Editing an antibody Fv against an archaeal Lrp/AsnC ligand binding domain-containing protein

Target sequence: MVFVILRTAVGHETKVANALAKIDGVSEVYLTSGKYDILVKVDVEDMEKTIDLITEKLRKVGGIQETRTIFAKRIK

Starting Fv, with each chain numbered sequentially: VH: EVQLQQSGPELVKPGASVKMSCKASGYDFNANFIHWVKQKPGQGLEWIGYILIQLDEKKYNEKFKGKATLTSDKSSSTAYMELSSLTSEDSAVYYCARYSSLRYWGQGTLVTVSA VL: DIVMTQSPATLSVTPGDRVSLSCRASQSISDYLHWYRQKSHESPRLLIKYATISISGIPSRFSGSGSGSDFTLSINSVEPEDVGVYYCQNTYNGRSTFGSGTKLEIK

This is the structural model for those sequences.
Amino acid sequence: MVFVILRTAVGHETKVANALAKIDGVSEVYLTSGKYDILVKVDVEDMEKTIDLITEKLRKVGGIQETRTIFAKRIK
Amino acid sequence: EVQLQQSGPELVKPGASVKMSCKASGYDFNANFIHWVKQKPGQGLEWIGYILIQLDEKKYNEKFKGKATLTSDKSSSTAYMELSSLTSEDSAVYYCARYSSLRYWGQGTLVTVSA
Amino acid sequence: DIVMTQSPATLSVTPGDRVSLSCRASQSISDYLHWYRQKSHESPRLLIKYATISISGIPSRFSGSGSGSDFTLSINSVEPEDVGVYYCQNTYNGRSTFGSGTKLEIK
């Protein structure tokens, strides 16, 4: 499974989350508590394109402080 | 922001092997999908394959299976390509580039196969 | 393999002309089509990704259209610096093939 986690500037969380939700290949978007503000689930069939489109969207929207791609193996 | 630095030119003999590097650095939102592209002098572009550095996941153009071997070092964000059993047909500039849409390109590594 | 056919092979134009470069795929590739310009002695440069998406830092005179198997790169007013070879690239299904290129010349 592939996720992208993001930290945004204060007050940008909802705008960024809504922009990411419009991307084909993004199956789930969550607003989160803690250090990070947004969790994005990426469809694995088209992972490279989806991550590329996420990156381009984040560049255009702005207000991004940190991102990380997480590669996960489901245990249960 | 993203930079791809490739290793220097190589002059090698037929039948030998050569290994070149592509180091990714700079700001990066996501994973390193490193693609390799061949260009013979005065000719077009030919895709060799890619490696996802973080997972060591690879895909090859069928034409380059057995010729090219892709590896990586996750800790240094470096991708490697080894070309084996070199012939004059392998003399080319080899580019690394990031993402399948090839947004960020290395400067190229010139390989010259000469007897 | 998906064959990418570019036309014309060479295009000679006058500065200020509007030009269109064609790229045709041997089967549908949806929007997995990218355009590059390569100037002499340089790495290729991405102009348009996924058929229509503009790239930051690329002049707005470049635009892409099409989907499926027929794609067009348009330059609405050619400048002398646009001389080079233009390649289209398919990336459908995680594999890649390039067209043979269109050489753009100033007459």

Every structure and binding outcome described here was computed rather than measured.

Mutant 1. With heavy-chain p.Leu52Phe and p.Tyr99Phe, predicted affinity rose above that of the starting design. In CDR-H2, Leu52 had rested against target Phe71, and the larger Phe52 reached target Met47 as well. In CDR-H3, losing the hydroxyl left a ring that still touched target Asp52 and now also met Ile51. Both edits plausibly improved hydrophobic packing, though their shares could not be separated. This mutant became the template, the best design so far and the base for further edits.

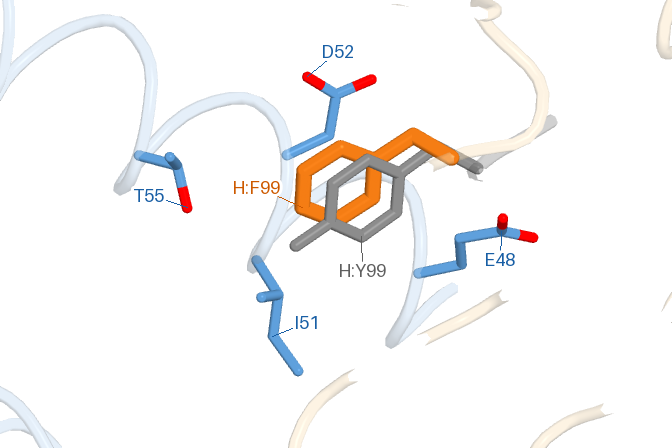
Heavy-chain p.Tyr99Phe with target Glu48, Ile51, Asp52 and Thr55, showing the old side chain in gray, the new in orange and the target residues in blue. These views use one predicted model apiece and draw its polar contacts as dashes; a bond that most other predictions lack is treated as absent in the text.

Mutant 2. Against the target, the heavy-chain p.Ala31Gly and p.Asn32Ser variant was predicted to perform far worse than the template. In CDR-H1, Ala31 had packed against target Thr69, whereas glycine only grazed Phe71. Position 32 made no stable contact with either residue. Light-chain Ser54 also lost its hydrogen bonds to target Lys60. Removing a methyl group and loosening the loop may have contributed.

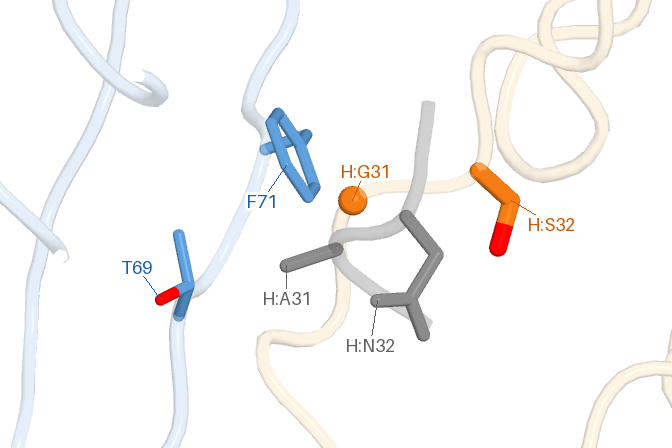
Heavy-chain p.Ala31Gly and p.Asn32Ser with target Thr69 and Phe71.

Mutant 3. Modeling suggested that, upon heavy-chain p.Phe99Arg and p.Arg103Lys, the binder lost much of its affinity. No reliable binding pose emerged. In the template, Phe99 lay against target Ile51 and Asp52, while Arg103 formed a salt bridge with target Glu56 despite the like charge of nearby Arg59. Lysine preserved that charge, so replacing the aromatic ring was the more drastic chemical change.

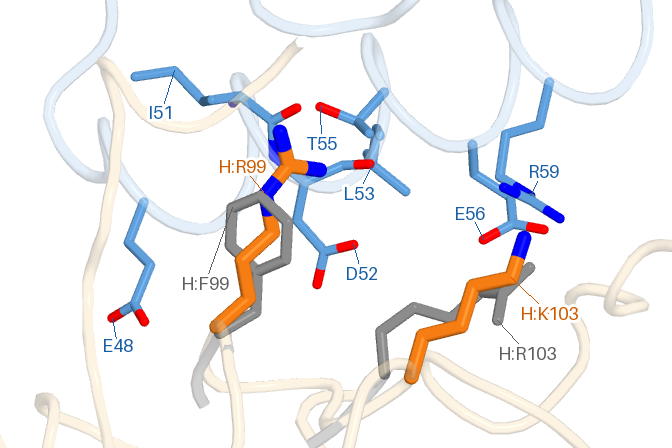
Heavy-chain p.Phe99Arg and p.Arg103Lys, laid onto the template pose, with target Ile51, Asp52, Glu56 and Arg59.

Mutant 4. For heavy-chain p.Phe52Leu and p.Phe99Arg, predicted affinity fell sharply. The pose was again uncertain. These edits removed both rings that had covered target Met47, Phe71 and Ile51. Arginine might seem a natural partner for target Asp52, but its charged group probably suited the neighboring Ile51 poorly.

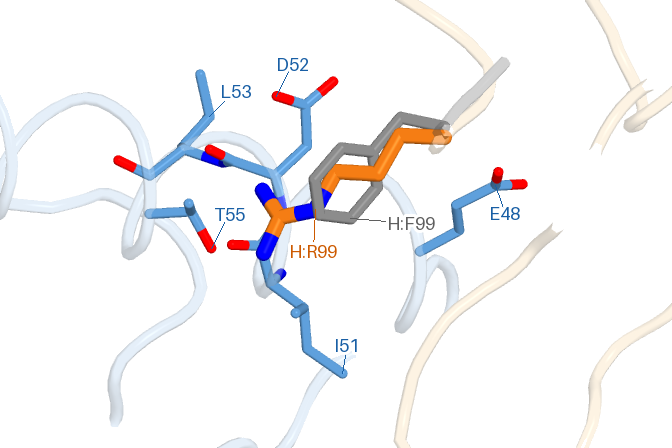
Heavy-chain p.Phe99Arg, laid onto the template pose, with target Glu48, Ile51, Asp52 and Thr55.

Mutant 5. The heavy-chain p.Asn30Thr and p.Asn32Ser variant was predicted to bind far less well than the template. Asn30 had hydrogen-bonded to the backbone of target Thr69, and the shorter, branched threonine lay against target Ile51 instead. Ser32 again made no lasting contact. The lost bond may have mattered, but p.Asn32Ser was shared with mutant 2 and could have disturbed the loop in both.

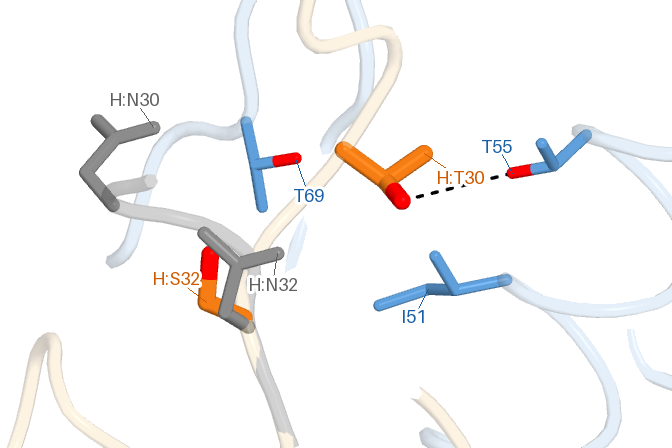
Heavy-chain p.Asn30Thr and p.Asn32Ser, with the template laid onto the new pose, beside target Ile51, Thr55 and Thr69.

Mutant 6. Modeling suggested that heavy-chain p.Phe52Leu and p.Gln54Leu cost the binder much of its affinity. Where Phe52 had packed against target Met47 and Phe71, leucine only brushed Met47. Leu54 kept the contact that glutamine had made with target Phe71, and heavy-chain Leu55 joined it. Aliphatic contacts around Phe71 apparently could not substitute for a ring spanning both target residues.

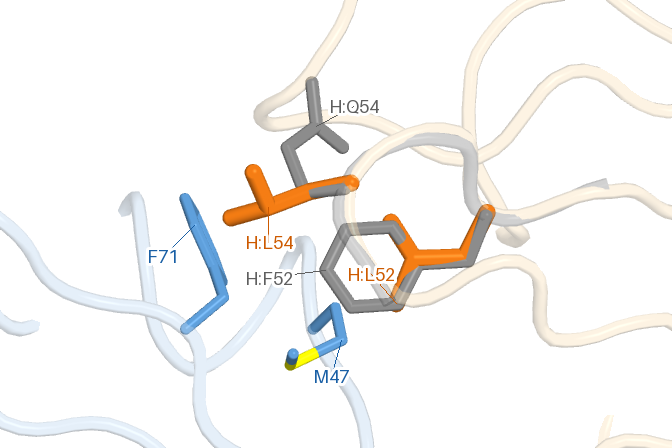
Heavy-chain p.Phe52Leu and p.Gln54Leu, with the template laid onto the new pose, beside target Met47 and Phe71.

Mutant 7. With light-chain p.Tyr50Arg and p.Ser56Arg, predicted affinity dropped steeply. The model could not place the binder with confidence. In CDR-L2, Tyr50 had packed against target Lys49 and Leu53, and Ser56 had made a backbone hydrogen bond to target Glu56. Two arginines near a helix carrying Lys49, Arg59 and Lys60 may have added repulsion while sacrificing aromatic packing.

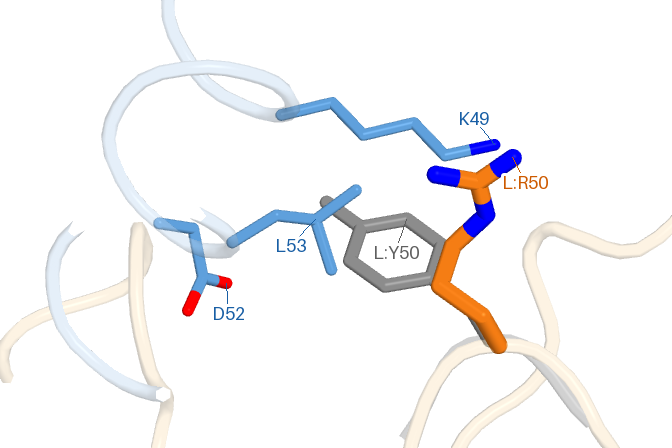
Light-chain p.Tyr50Arg, laid onto the template pose, with target Lys49, Asp52 and Leu53.

Mutant 8. Against the target, the variant with heavy-chain p.Phe52Leu and light-chain p.Lys49Leu was predicted to perform worse than the template. Heavy-chain Leu52 touched target Phe71 but no longer Met47. Light-chain Lys49, a framework residue, had formed salt bridges with target Asp52 and Glu56. Leucine kept the packing there but could not balance those charges, and a new hydrogen bond from light-chain Tyr50 to target Asp52 apparently did not compensate.

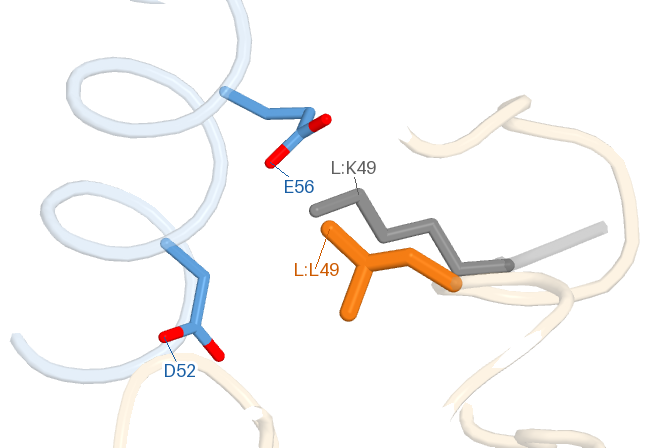
Light-chain p.Lys49Leu with target Asp52 and Glu56.

Mutant 9. Modeling suggested that, upon heavy-chain p.Ala31Leu and p.Ser100Asp, the binder lost a great deal of affinity. No dependable pose was found. Ala31 had sat against target Thr69, where leucine may have been too bulky. Ser100 had made a backbone hydrogen bond to target Glu48, so aspartate would have brought a negative charge to an already acidic patch.

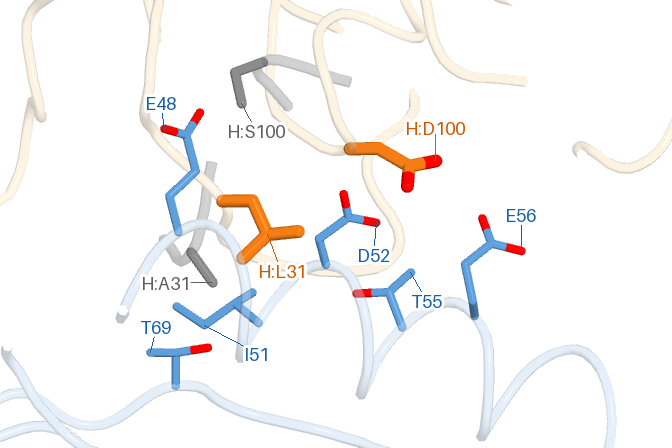
Heavy-chain p.Ala31Leu and p.Ser100Asp with target Glu48, Asp52 and Thr69.

Mutant 10. For heavy-chain p.Phe99Arg and light-chain p.Ser54Leu, predicted affinity was far lower. The binder's placement was unresolved. Ser54 had hydrogen-bonded to target Lys60 through both backbone and side chain, and leucine lacked the hydroxyl. Heavy-chain Arg99 had now accompanied an uncertain pose with three different partner edits, implicating the loss of the ring beside target Ile51.

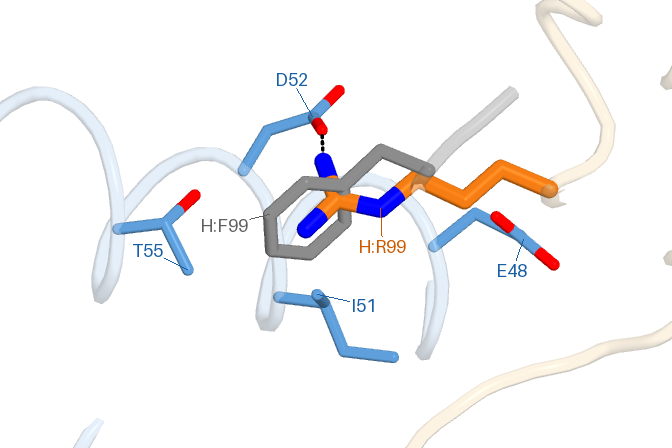
Heavy-chain p.Phe99Arg with target Glu48, Ile51, Asp52 and Thr55.

Mutant 11. The variant with heavy-chain p.Ser100Ala and light-chain p.Asp31Asn was predicted to outperform the template. Ala100 kept the bond to target Glu48, which ran through the backbone and needed no hydroxyl. In CDR-L1, Asn31 replaced a salt bridge to target Lys49 with a hydrogen bond. These contacts did not explain the gain, although shedding a negative charge near an acidic surface might have helped. Both edits were carried forward in the new template.

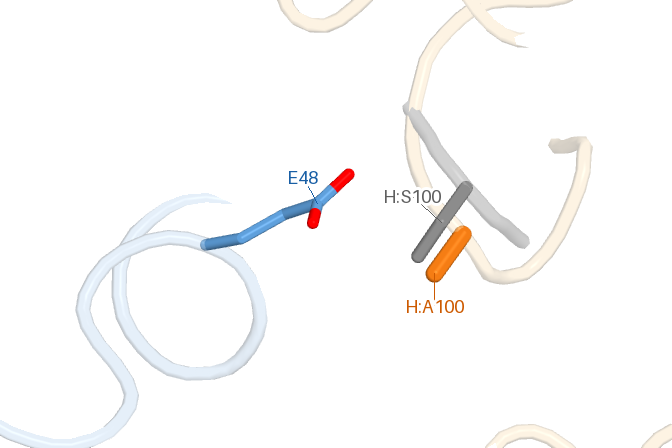
Heavy-chain p.Ser100Ala with target Glu48.

Mutant 12. Modeling suggested that, upon light-chain p.Ile53Val and p.Ser56Gly, the binder retained about the same affinity. Ile53 had only skimmed target Leu53 and Lys60, while valine settled against that leucine. Gly56 preserved the backbone hydrogen bond to target Glu56, suggesting that the serine side chain was dispensable. The template stayed unchanged.

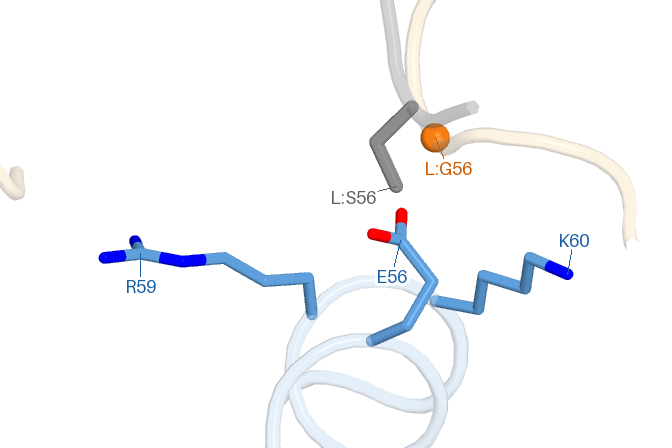
Light-chain p.Ser56Gly with target Glu56, Arg59 and Lys60.

Mutant 13. With heavy-chain p.Ser101Asn and light-chain p.Ile53Trp, predicted affinity fell a long way. Ser101 had hydrogen-bonded to target Asp52, whereas asparagine made a backbone bond there and another bond to target Thr55. Trp53 turned a marginal position into one that packed against target Glu56. However, the pose shifted and heavy-chain Phe99 lost target Ile51 and Asp52, so the added bulk may have displaced more valuable contacts.

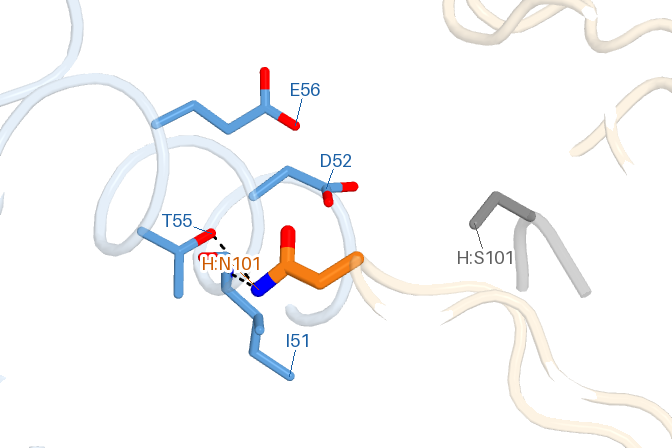
Heavy-chain p.Ser101Asn, with the template laid onto the new pose, beside target Ile51, Asp52, Thr55 and Glu56.

Mutant 14. Against the target, the heavy-chain p.Asp28Thr and p.Ser101Thr variant was predicted to fare far worse than the template. Asp28 had lightly touched the target strand from Gln65 to Arg68, and threonine grazed only Thr67. Thr101 kept the hydrogen bond to target Asp52, but packing was lost elsewhere, including between light-chain Lys49 and that aspartate. Crowding at position 101 was possible, though the contacts did not explain so large a drop.

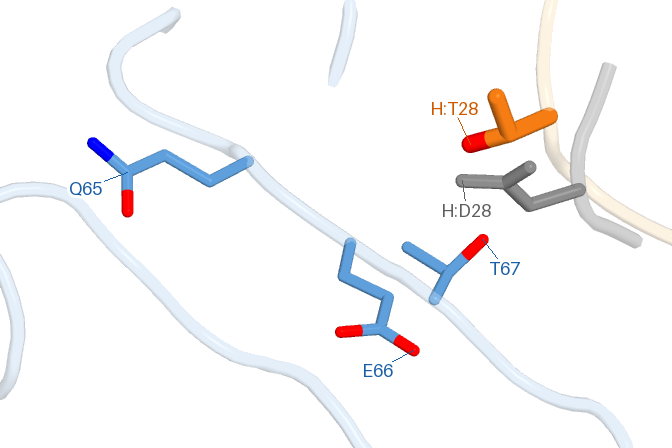
Heavy-chain p.Asp28Thr with target Gln65, Glu66 and Thr67.

Mutant 15. Modeling suggested that heavy-chain p.Asn30Arg and light-chain p.Asn31Asp greatly weakened binding. Asn30 had packed against target Thr69, but arginine found no steady partner, perhaps being too long or repelled by target Arg68. Asp31 restored the salt bridge to target Lys49. The starting design had also carried that aspartate, so suspicion fell mainly on Arg30.

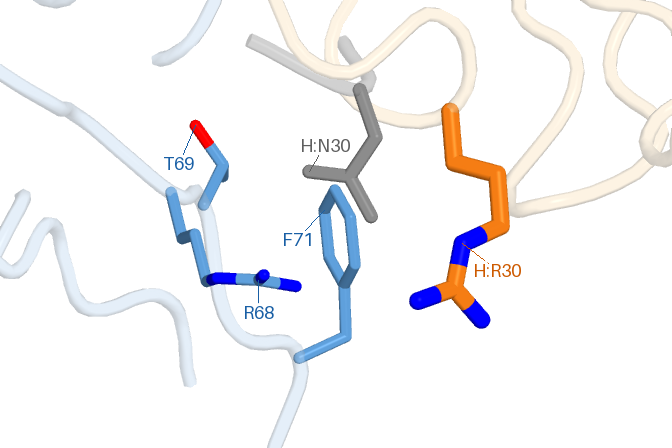
Heavy-chain p.Asn30Arg with target Arg68, Thr69 and Phe71.

The best design was mutant 11, carrying heavy-chain p.Leu52Phe, p.Tyr99Phe and p.Ser100Ala with light-chain p.Asp31Asn. It was predicted to bind far better than the starting design, with moderate confidence in the modeled interface.

Final sequence: VH: EVQLQQSGPELVKPGASVKMSCKASGYDFNANFIHWVKQKPGQGLEWIGYIFIQLDEKKYNEKFKGKATLTSDKSSSTAYMELSSLTSEDSAVYYCARFASLRYWGQGTLVTVSA VL: DIVMTQSPATLSVTPGDRVSLSCRASQSISNYLHWYRQKSHESPRLLIKYATISISGIPSRFSGSGSGSDFTLSINSVEPEDVGVYYCQNTYNGRSTFGSGTKLEIK

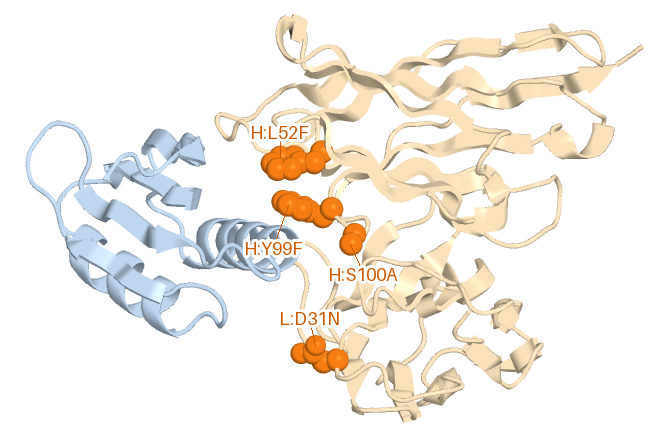
The final complex, with the target in pale blue, the binder in pale orange and the side chains that differ from the start as orange spheres.

The predictions favored phenylalanine at heavy-chain positions 52 and 99, covering target Met47, Phe71 and Ile51, and tyrosine at light-chain 50 against target Lys49 and Leu53. Light-chain Lys49 and heavy-chain Arg103 supplied positive charge for target Asp52 and Glu56. Compact, neutral residues suited the rest: heavy-chain Asn30 and Ala31 at target Thr69, heavy-chain Ala100 and Ser101 at target Glu48 and Asp52, light-chain Asn31 at target Lys49, and light-chain Ser54 at target Lys60.

Because edits came in pairs, individual preferences remained inferences. The predictions argued most consistently against arginine at heavy-chain 99, and also disfavored leucine at heavy-chain 52, serine at heavy-chain 32, acid beside target Glu48, arginines in CDR-L2, and extra bulk at heavy-chain 31 or 101.